# A nanobody against a Streptomyces helix-turn-helix protein

The surface covered by this nanobody (VHH) was a helical face of a Streptomyces helix-turn-helix protein, together with the loops on either side. It mixed acidic and basic side chains with hydrophobic ones. All structures and binding outcomes here were computed, and none came from an assay.

Target sequence: MGDQVWEDGDMRAEKPRSYVIEGQWPYAVLDEEAPVAAHYGQEVALRVAEAMKLRGLTQEALARRADLGQVTISRVLQGEVYPDLVTLAKLEQALRADVYPTGLYRVHE

Starting nanobody: EVQLVESGGGLVQTGDSLRLSCAASGSNFRYSILAWFRQAPGKQRELVARVSHDGFLIYADFAKVRFTISRDTAKQTVYLQMSSLRPEDTAVYYCAVFENFRRYWGQGTQVTVSS

Numbering runs sequentially along each chain and follows no antibody scheme. Each trial mutated the running best, which at first was the starting nanobody.

## CDR2 and the charged helix

Trial 1 made D54T in CDR2, where binder Asp54 formed a salt bridge with target Arg47. Against the running best, the variant was predicted to bind far more weakly. It could not be placed reliably on the target, probably because neutral threonine could not replace the charge pair.

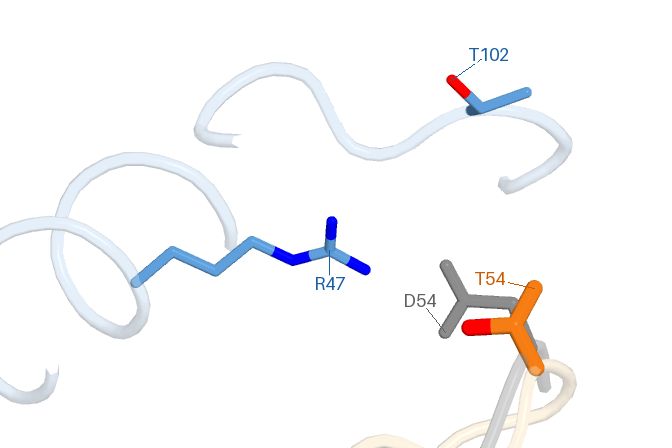
D54T beside target Arg47 and Thr102, with the old side chain in gray, the new one in orange and target residues in blue. Dashes in these pictures mark polar contacts in a single prediction; the discussion ignores those that don't recur across predictions.

Trial 2 made R50N, replacing the CDR2 arginine that paired with target Glu43. Predicted binding deteriorated. Binder Asn50 found no lasting partner, and binder Arg103 lost contact with target Val29. Asparagine presumably lacked both the reach and the charge for Glu43.

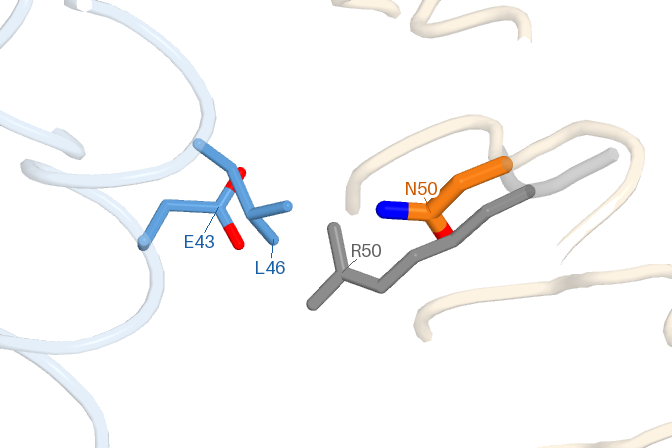
R50N beside target Glu43 and Leu46.

Trial 3 combined S52H/D54W. Binder Ser52 had hydrogen-bonded to target Glu43, next to the bridge between binder Asp54 and target Arg47. When modeled, the pair appeared to impair binding severely. No dependable pose emerged. Added bulk or lost charge could have been responsible, and the two mutations were not separated.

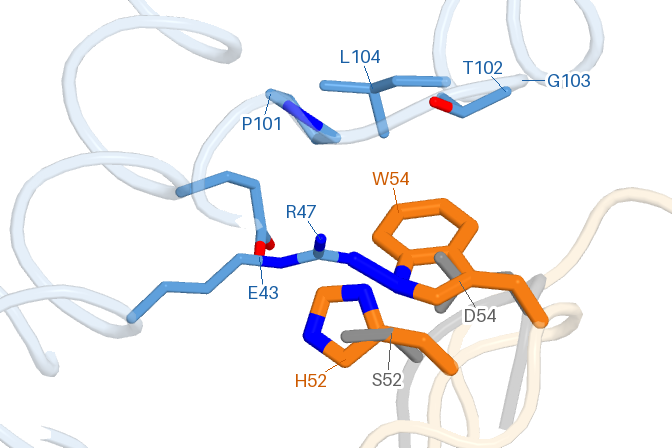
S52H/D54W near target Glu43, Arg47 and Pro101 through Leu104.

Trial 4 made D54R/F56M, changing the binder aspartate that paired with target Arg47 and the phenylalanine that lay against target Arg47 and Glu50. The variant was predicted to bind much more weakly than the running best. Its position was uncertain, though repulsion between the new arginine and Arg47 was a plausible contributor.

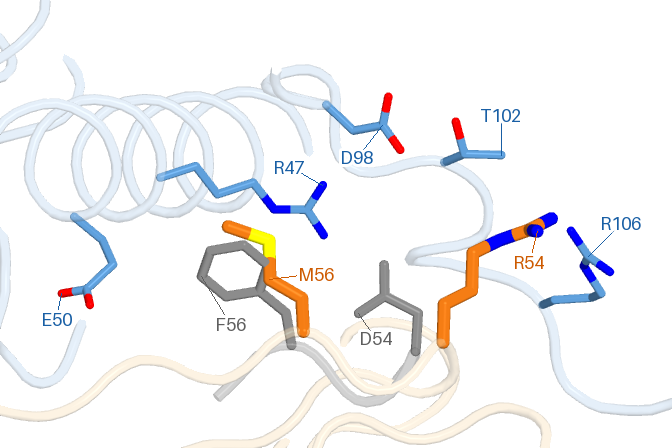
D54R/F56M near target Arg47, Glu50, Asp98, Thr102 and Arg106.

Trial 5 changed only that phenylalanine, with F56N. Computed binding declined. Binder Asn56 still touched target Arg47 but no longer Glu50, suggesting that a broad ring covered the carbon stems of these side chains better than a small amide did.

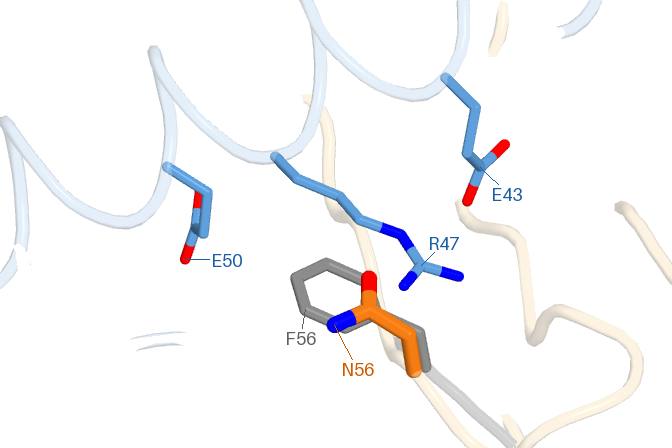
F56N beside target Glu43, Arg47 and Glu50.

Trial 6 made R50D, reversing the binder charge that paired with target Glu43. In the model, this appeared to impair binding greatly. The variant had no trustworthy pose. Whereas asparagine had only removed the attraction, aspartate probably added repulsion. The starting nanobody remained the running best.

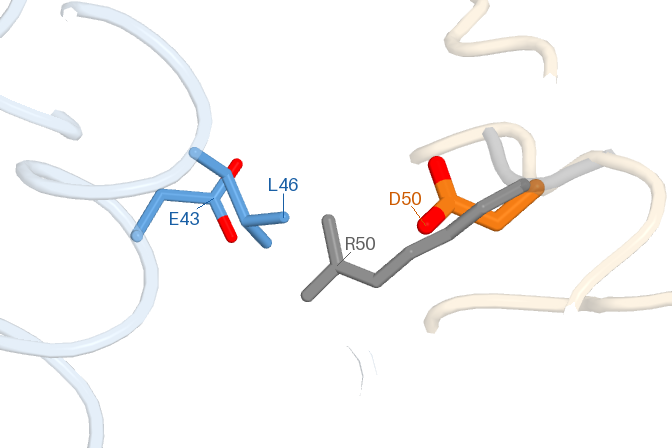
R50D laid onto the earlier design's pose, beside target Glu43 and Leu46.

## The target's C-terminal loop

Trial 7 combined H53D/R102K. In CDR2, binder His53 rested against target Pro101, Gly103, Leu104 and Val107 and hydrogen-bonded to the backbone of Thr102 and Leu104. In CDR3, binder Arg102 only grazed target Glu32. The variant was predicted to bind tighter than the running best, and both mutations were carried forward.

Binder Asp53 formed a salt bridge with target Arg106, while binder Lys102 had no persistent contact. The pose shifted, bringing binder Asn28, Phe37 and Gln44 to target His108, Val29 and the Gly23 backbone, respectively. Binder Ile33 and Asn100 lost their packing and backbone bond with target Val107, and binder Asp61 lost its bridge to target Lys53. The new charge pair may have explained the gain, but neither mutation was tried alone.

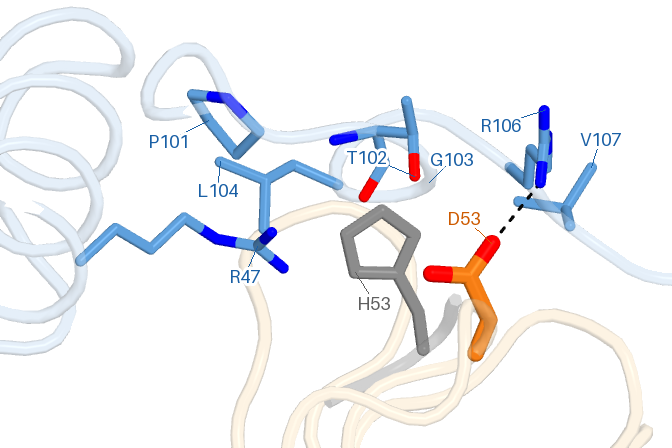
H53D among target Arg47, Pro101 through Leu104, Arg106 and Val107.

Trial 8 made Y31K/F56R. Binder Tyr31, in CDR1, lay against target Arg106 and His108, and binder Phe56 still covered target Arg47 and Glu50. Predicted binding deteriorated sharply. No reliable complex emerged, perhaps because each mutation traded a ring for a positive charge beside a target arginine.

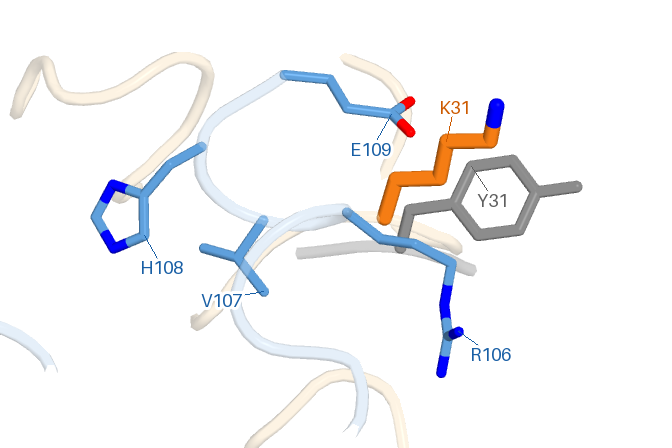
Y31K beside target Arg106 through Glu109.

## CDR2 along the helical face

Trial 9 made I58V, shortening a binder side chain that touched target Tyr27 and Leu46. The modeled mutation appeared to enhance binding, and it was kept. Binder Val58 contacted target Tyr27 and Glu50, binder Arg50 settled against target Leu46, and binder Asp61 regained its bridge to target Lys53. The smaller side chain may have let its neighbors sit closer.

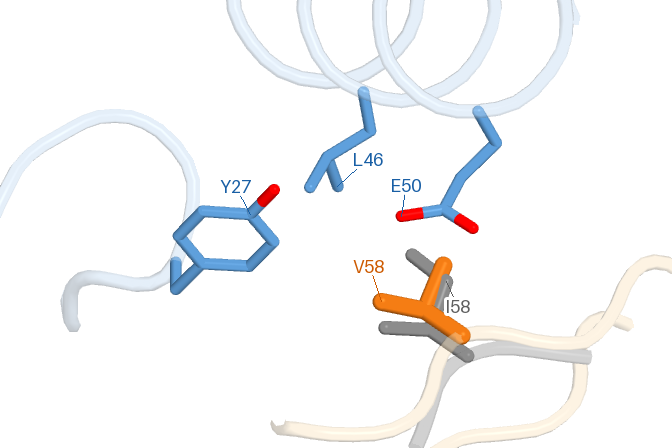
I58V beside target Tyr27, Leu46 and Glu50.

Trial 10 made S52N, at a binder serine that by then only brushed target Glu43 and Arg47. The variant was predicted to bind tighter and became the running best. Binder Asn52 hydrogen-bonded to Glu43, its longer side chain probably spanning a gap that serine no longer could.

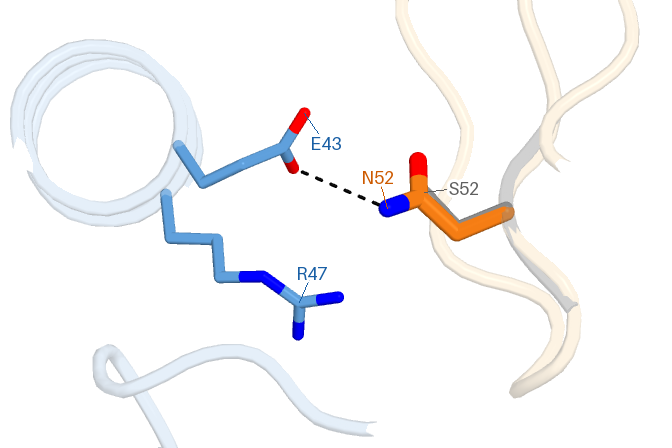
S52N beside target Glu43 and Arg47.

## CDR1 and CDR2 beside the C-terminal loop

Trial 11 made N28I in CDR1, where binder Asn28 leaned on target His108. Predicted binding held about steady, and the mutation was not kept. Binder Ile28 made no stable contact, and binder Glu99 lost its hydrogen bond to the His108 backbone, suggesting that these contacts contributed little.

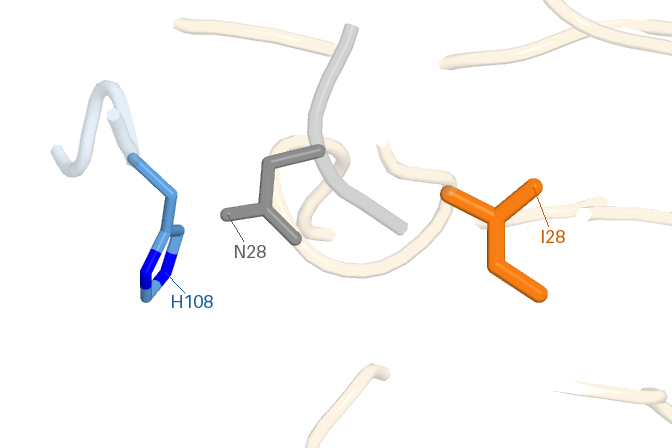
N28I beside target His108.

Trial 12 made D54E, lengthening the binder acid that paired with target Arg47. As modeled, it appeared to impair binding. Binder Glu54 hydrogen-bonded to target Thr102 instead. Binder Asn52 lost its bond to target Glu43, and binder Phe56 and Val58 came away from target Leu46. The bridge seemed to depend on length as well as charge.

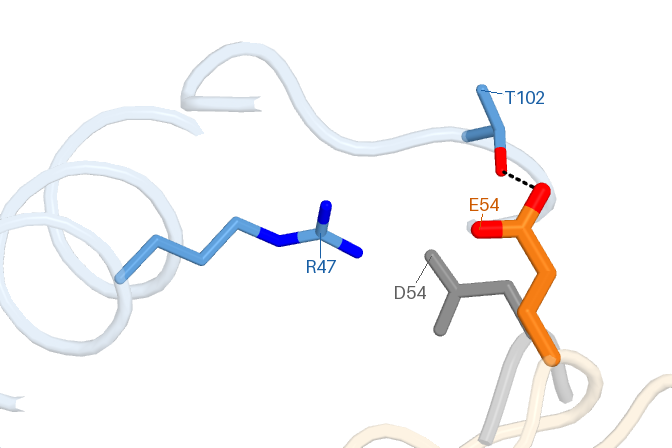
D54E beside target Arg47 and Thr102.

Trial 13 combined Y31K/S32L in CDR1. Binder Tyr31 rested on target Arg106, while binder Ser32 had no regular partner. Against the running best, the variant was predicted to bind far more weakly. Binder Lys31 only skimmed target Arg106 and Val107, and binder Leu32 remained unengaged.

Binder Ile33 gained contact with target Val107, but binder Asn28 and Glu99 lost their links to target His108, and binder Asn100 lost a backbone hydrogen bond with target Leu104. Both variants containing Y31K had fared badly, which suggested a role for the tyrosine without isolating it.

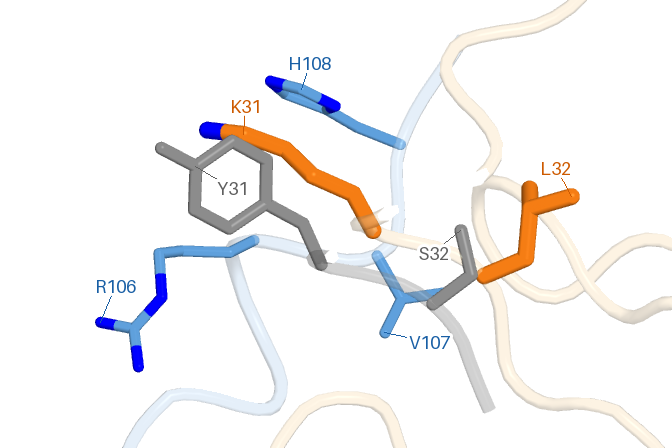
Y31K/S32L beside target Arg106, Val107 and His108.

## The helix and the target's N-terminal loop

Trial 14 made V58L, enlarging the binder valine that now touched target Tyr27, Leu46 and Glu50. Computed binding deteriorated. Binder Leu58 kept only the first two contacts. Although binder Tyr31 gained target Val107, binder Arg50 left target Leu46, and binder Asn100 lost its hold on target Leu104 and Tyr105. Valine had outperformed both isoleucine and leucine, suggesting that space here was limited.

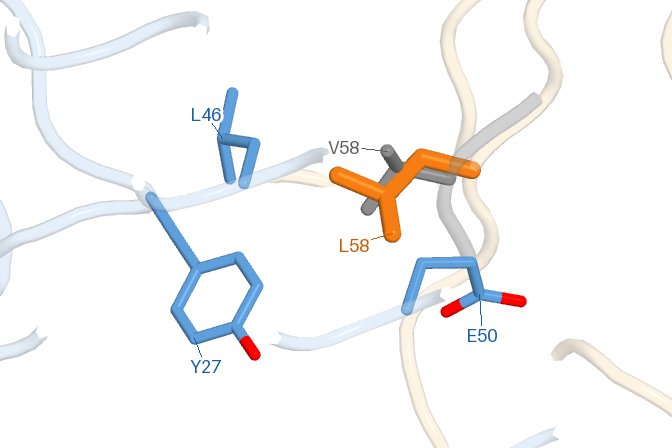
V58L beside target Tyr27, Leu46 and Glu50.

Trial 15 made I33K, at a CDR1 residue in faint contact with target Glu43 and Leu104. The modeled change appeared to impair binding severely. Binder Lys33 did form a salt bridge with Glu43, but binder Arg50 and Val58 lost their packing against target Leu46 and Glu50, respectively. Binder Asn100 again lost its backbone bond to target Leu104. Accommodating lysine probably cost more than the bridge returned.

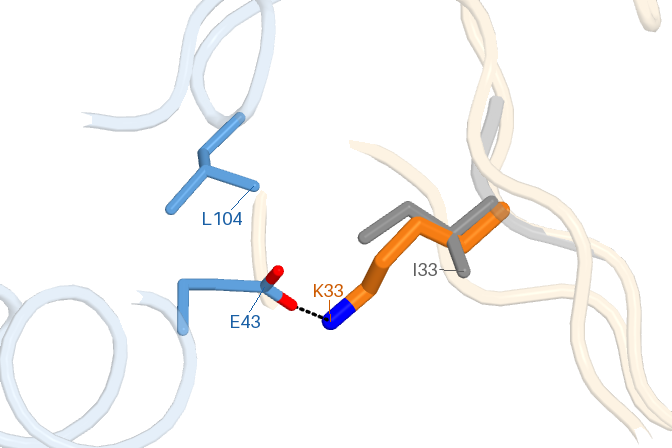
I33K beside target Glu43 and Leu104.

Trial 16 made R103K in CDR3, where the arginine just reached target Val29. The variant and the running best were predicted to bind about equally, so arginine stayed. Binder Lys103 packed against Val29 and hydrogen-bonded to the backbone of target Leu30. The contacts did not explain why this brought no gain.

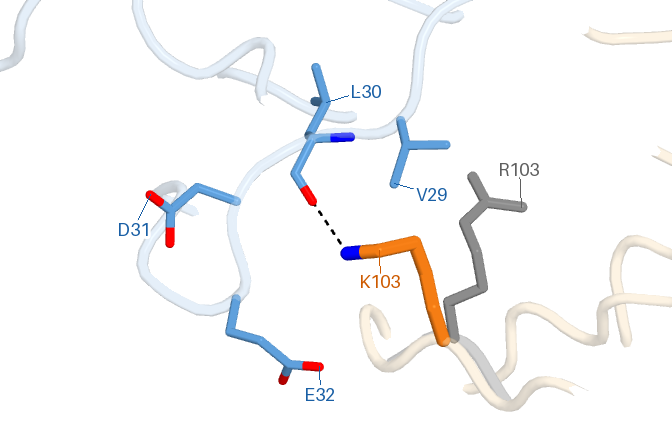
R103K beside target Val29 through Glu32.

Trial 17 combined R50S/F56L. Binder Arg50 paired with target Glu43 and touched Leu46, while binder Phe56 covered target Leu46, Arg47 and Glu50. Predicted binding fell steeply. The variant could not be positioned with confidence. Losing both a salt bridge and an aromatic surface was the likely cause, though their shares were unknown.

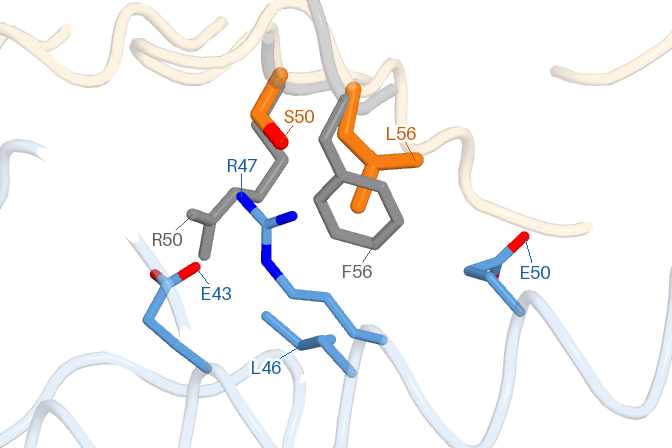
R50S/F56L laid onto the earlier design's pose, beside target Glu43, Leu46, Arg47 and Glu50.

## The whole interface

The best design overall came from trial 10 and carried S52N/H53D/I58V/R102K. It was predicted to bind far better than the starting nanobody, with a confidently modeled interface.

Final nanobody: EVQLVESGGGLVQTGDSLRLSCAASGSNFRYSILAWFRQAPGKQRELVARVNDDGFLVYADFAKVRFTISRDTAKQTVYLQMSSLRPEDTAVYYCAVFENFKRYWGQGTQVTVSS

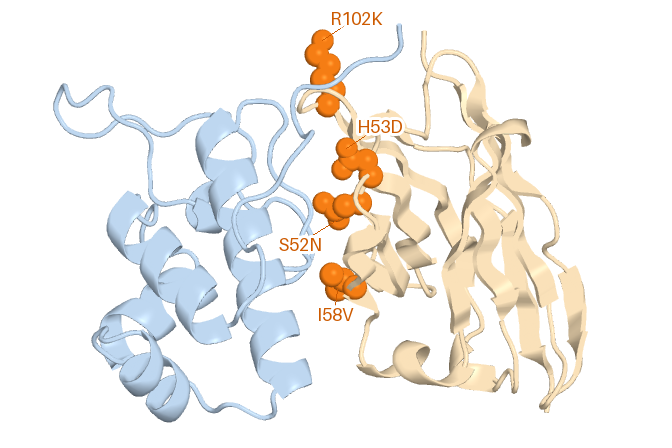
The final complex, with the target in pale blue, the binder in pale orange and the side chains that differed from the start as orange spheres.

The predictions favored a CDR2 that matched the target in both charge and size. Target Glu43 was best met by a long positive side chain at binder position 50 and a hydrogen-bonding amide at 52. Target Arg47 called for the short acid of binder Asp54, and target Arg106 paired with binder Asp53, whose benefit was seen only together with R102K. Over target Leu46 and Glu50, the preferred binder residues were aromatic Phe56 and small, hydrophobic Val58.

Around that center, binder Tyr31 lay on target Arg106, binder Asn100 bonded to the backbone of target Leu104, and binder Phe101 nestled among target Val36, His39, Tyr40, Leu104 and Tyr105. Framework residues covered target Glu22, Tyr27 and Val29. None of these binder positions was mutated alone, so their requirements were less certain. The predictions argued against removing or reversing the charges at binder positions 50 and 54, enlarging 54 or 58, giving up the interface rings, or adding a salt bridge at the expense of nearby packing and backbone bonds.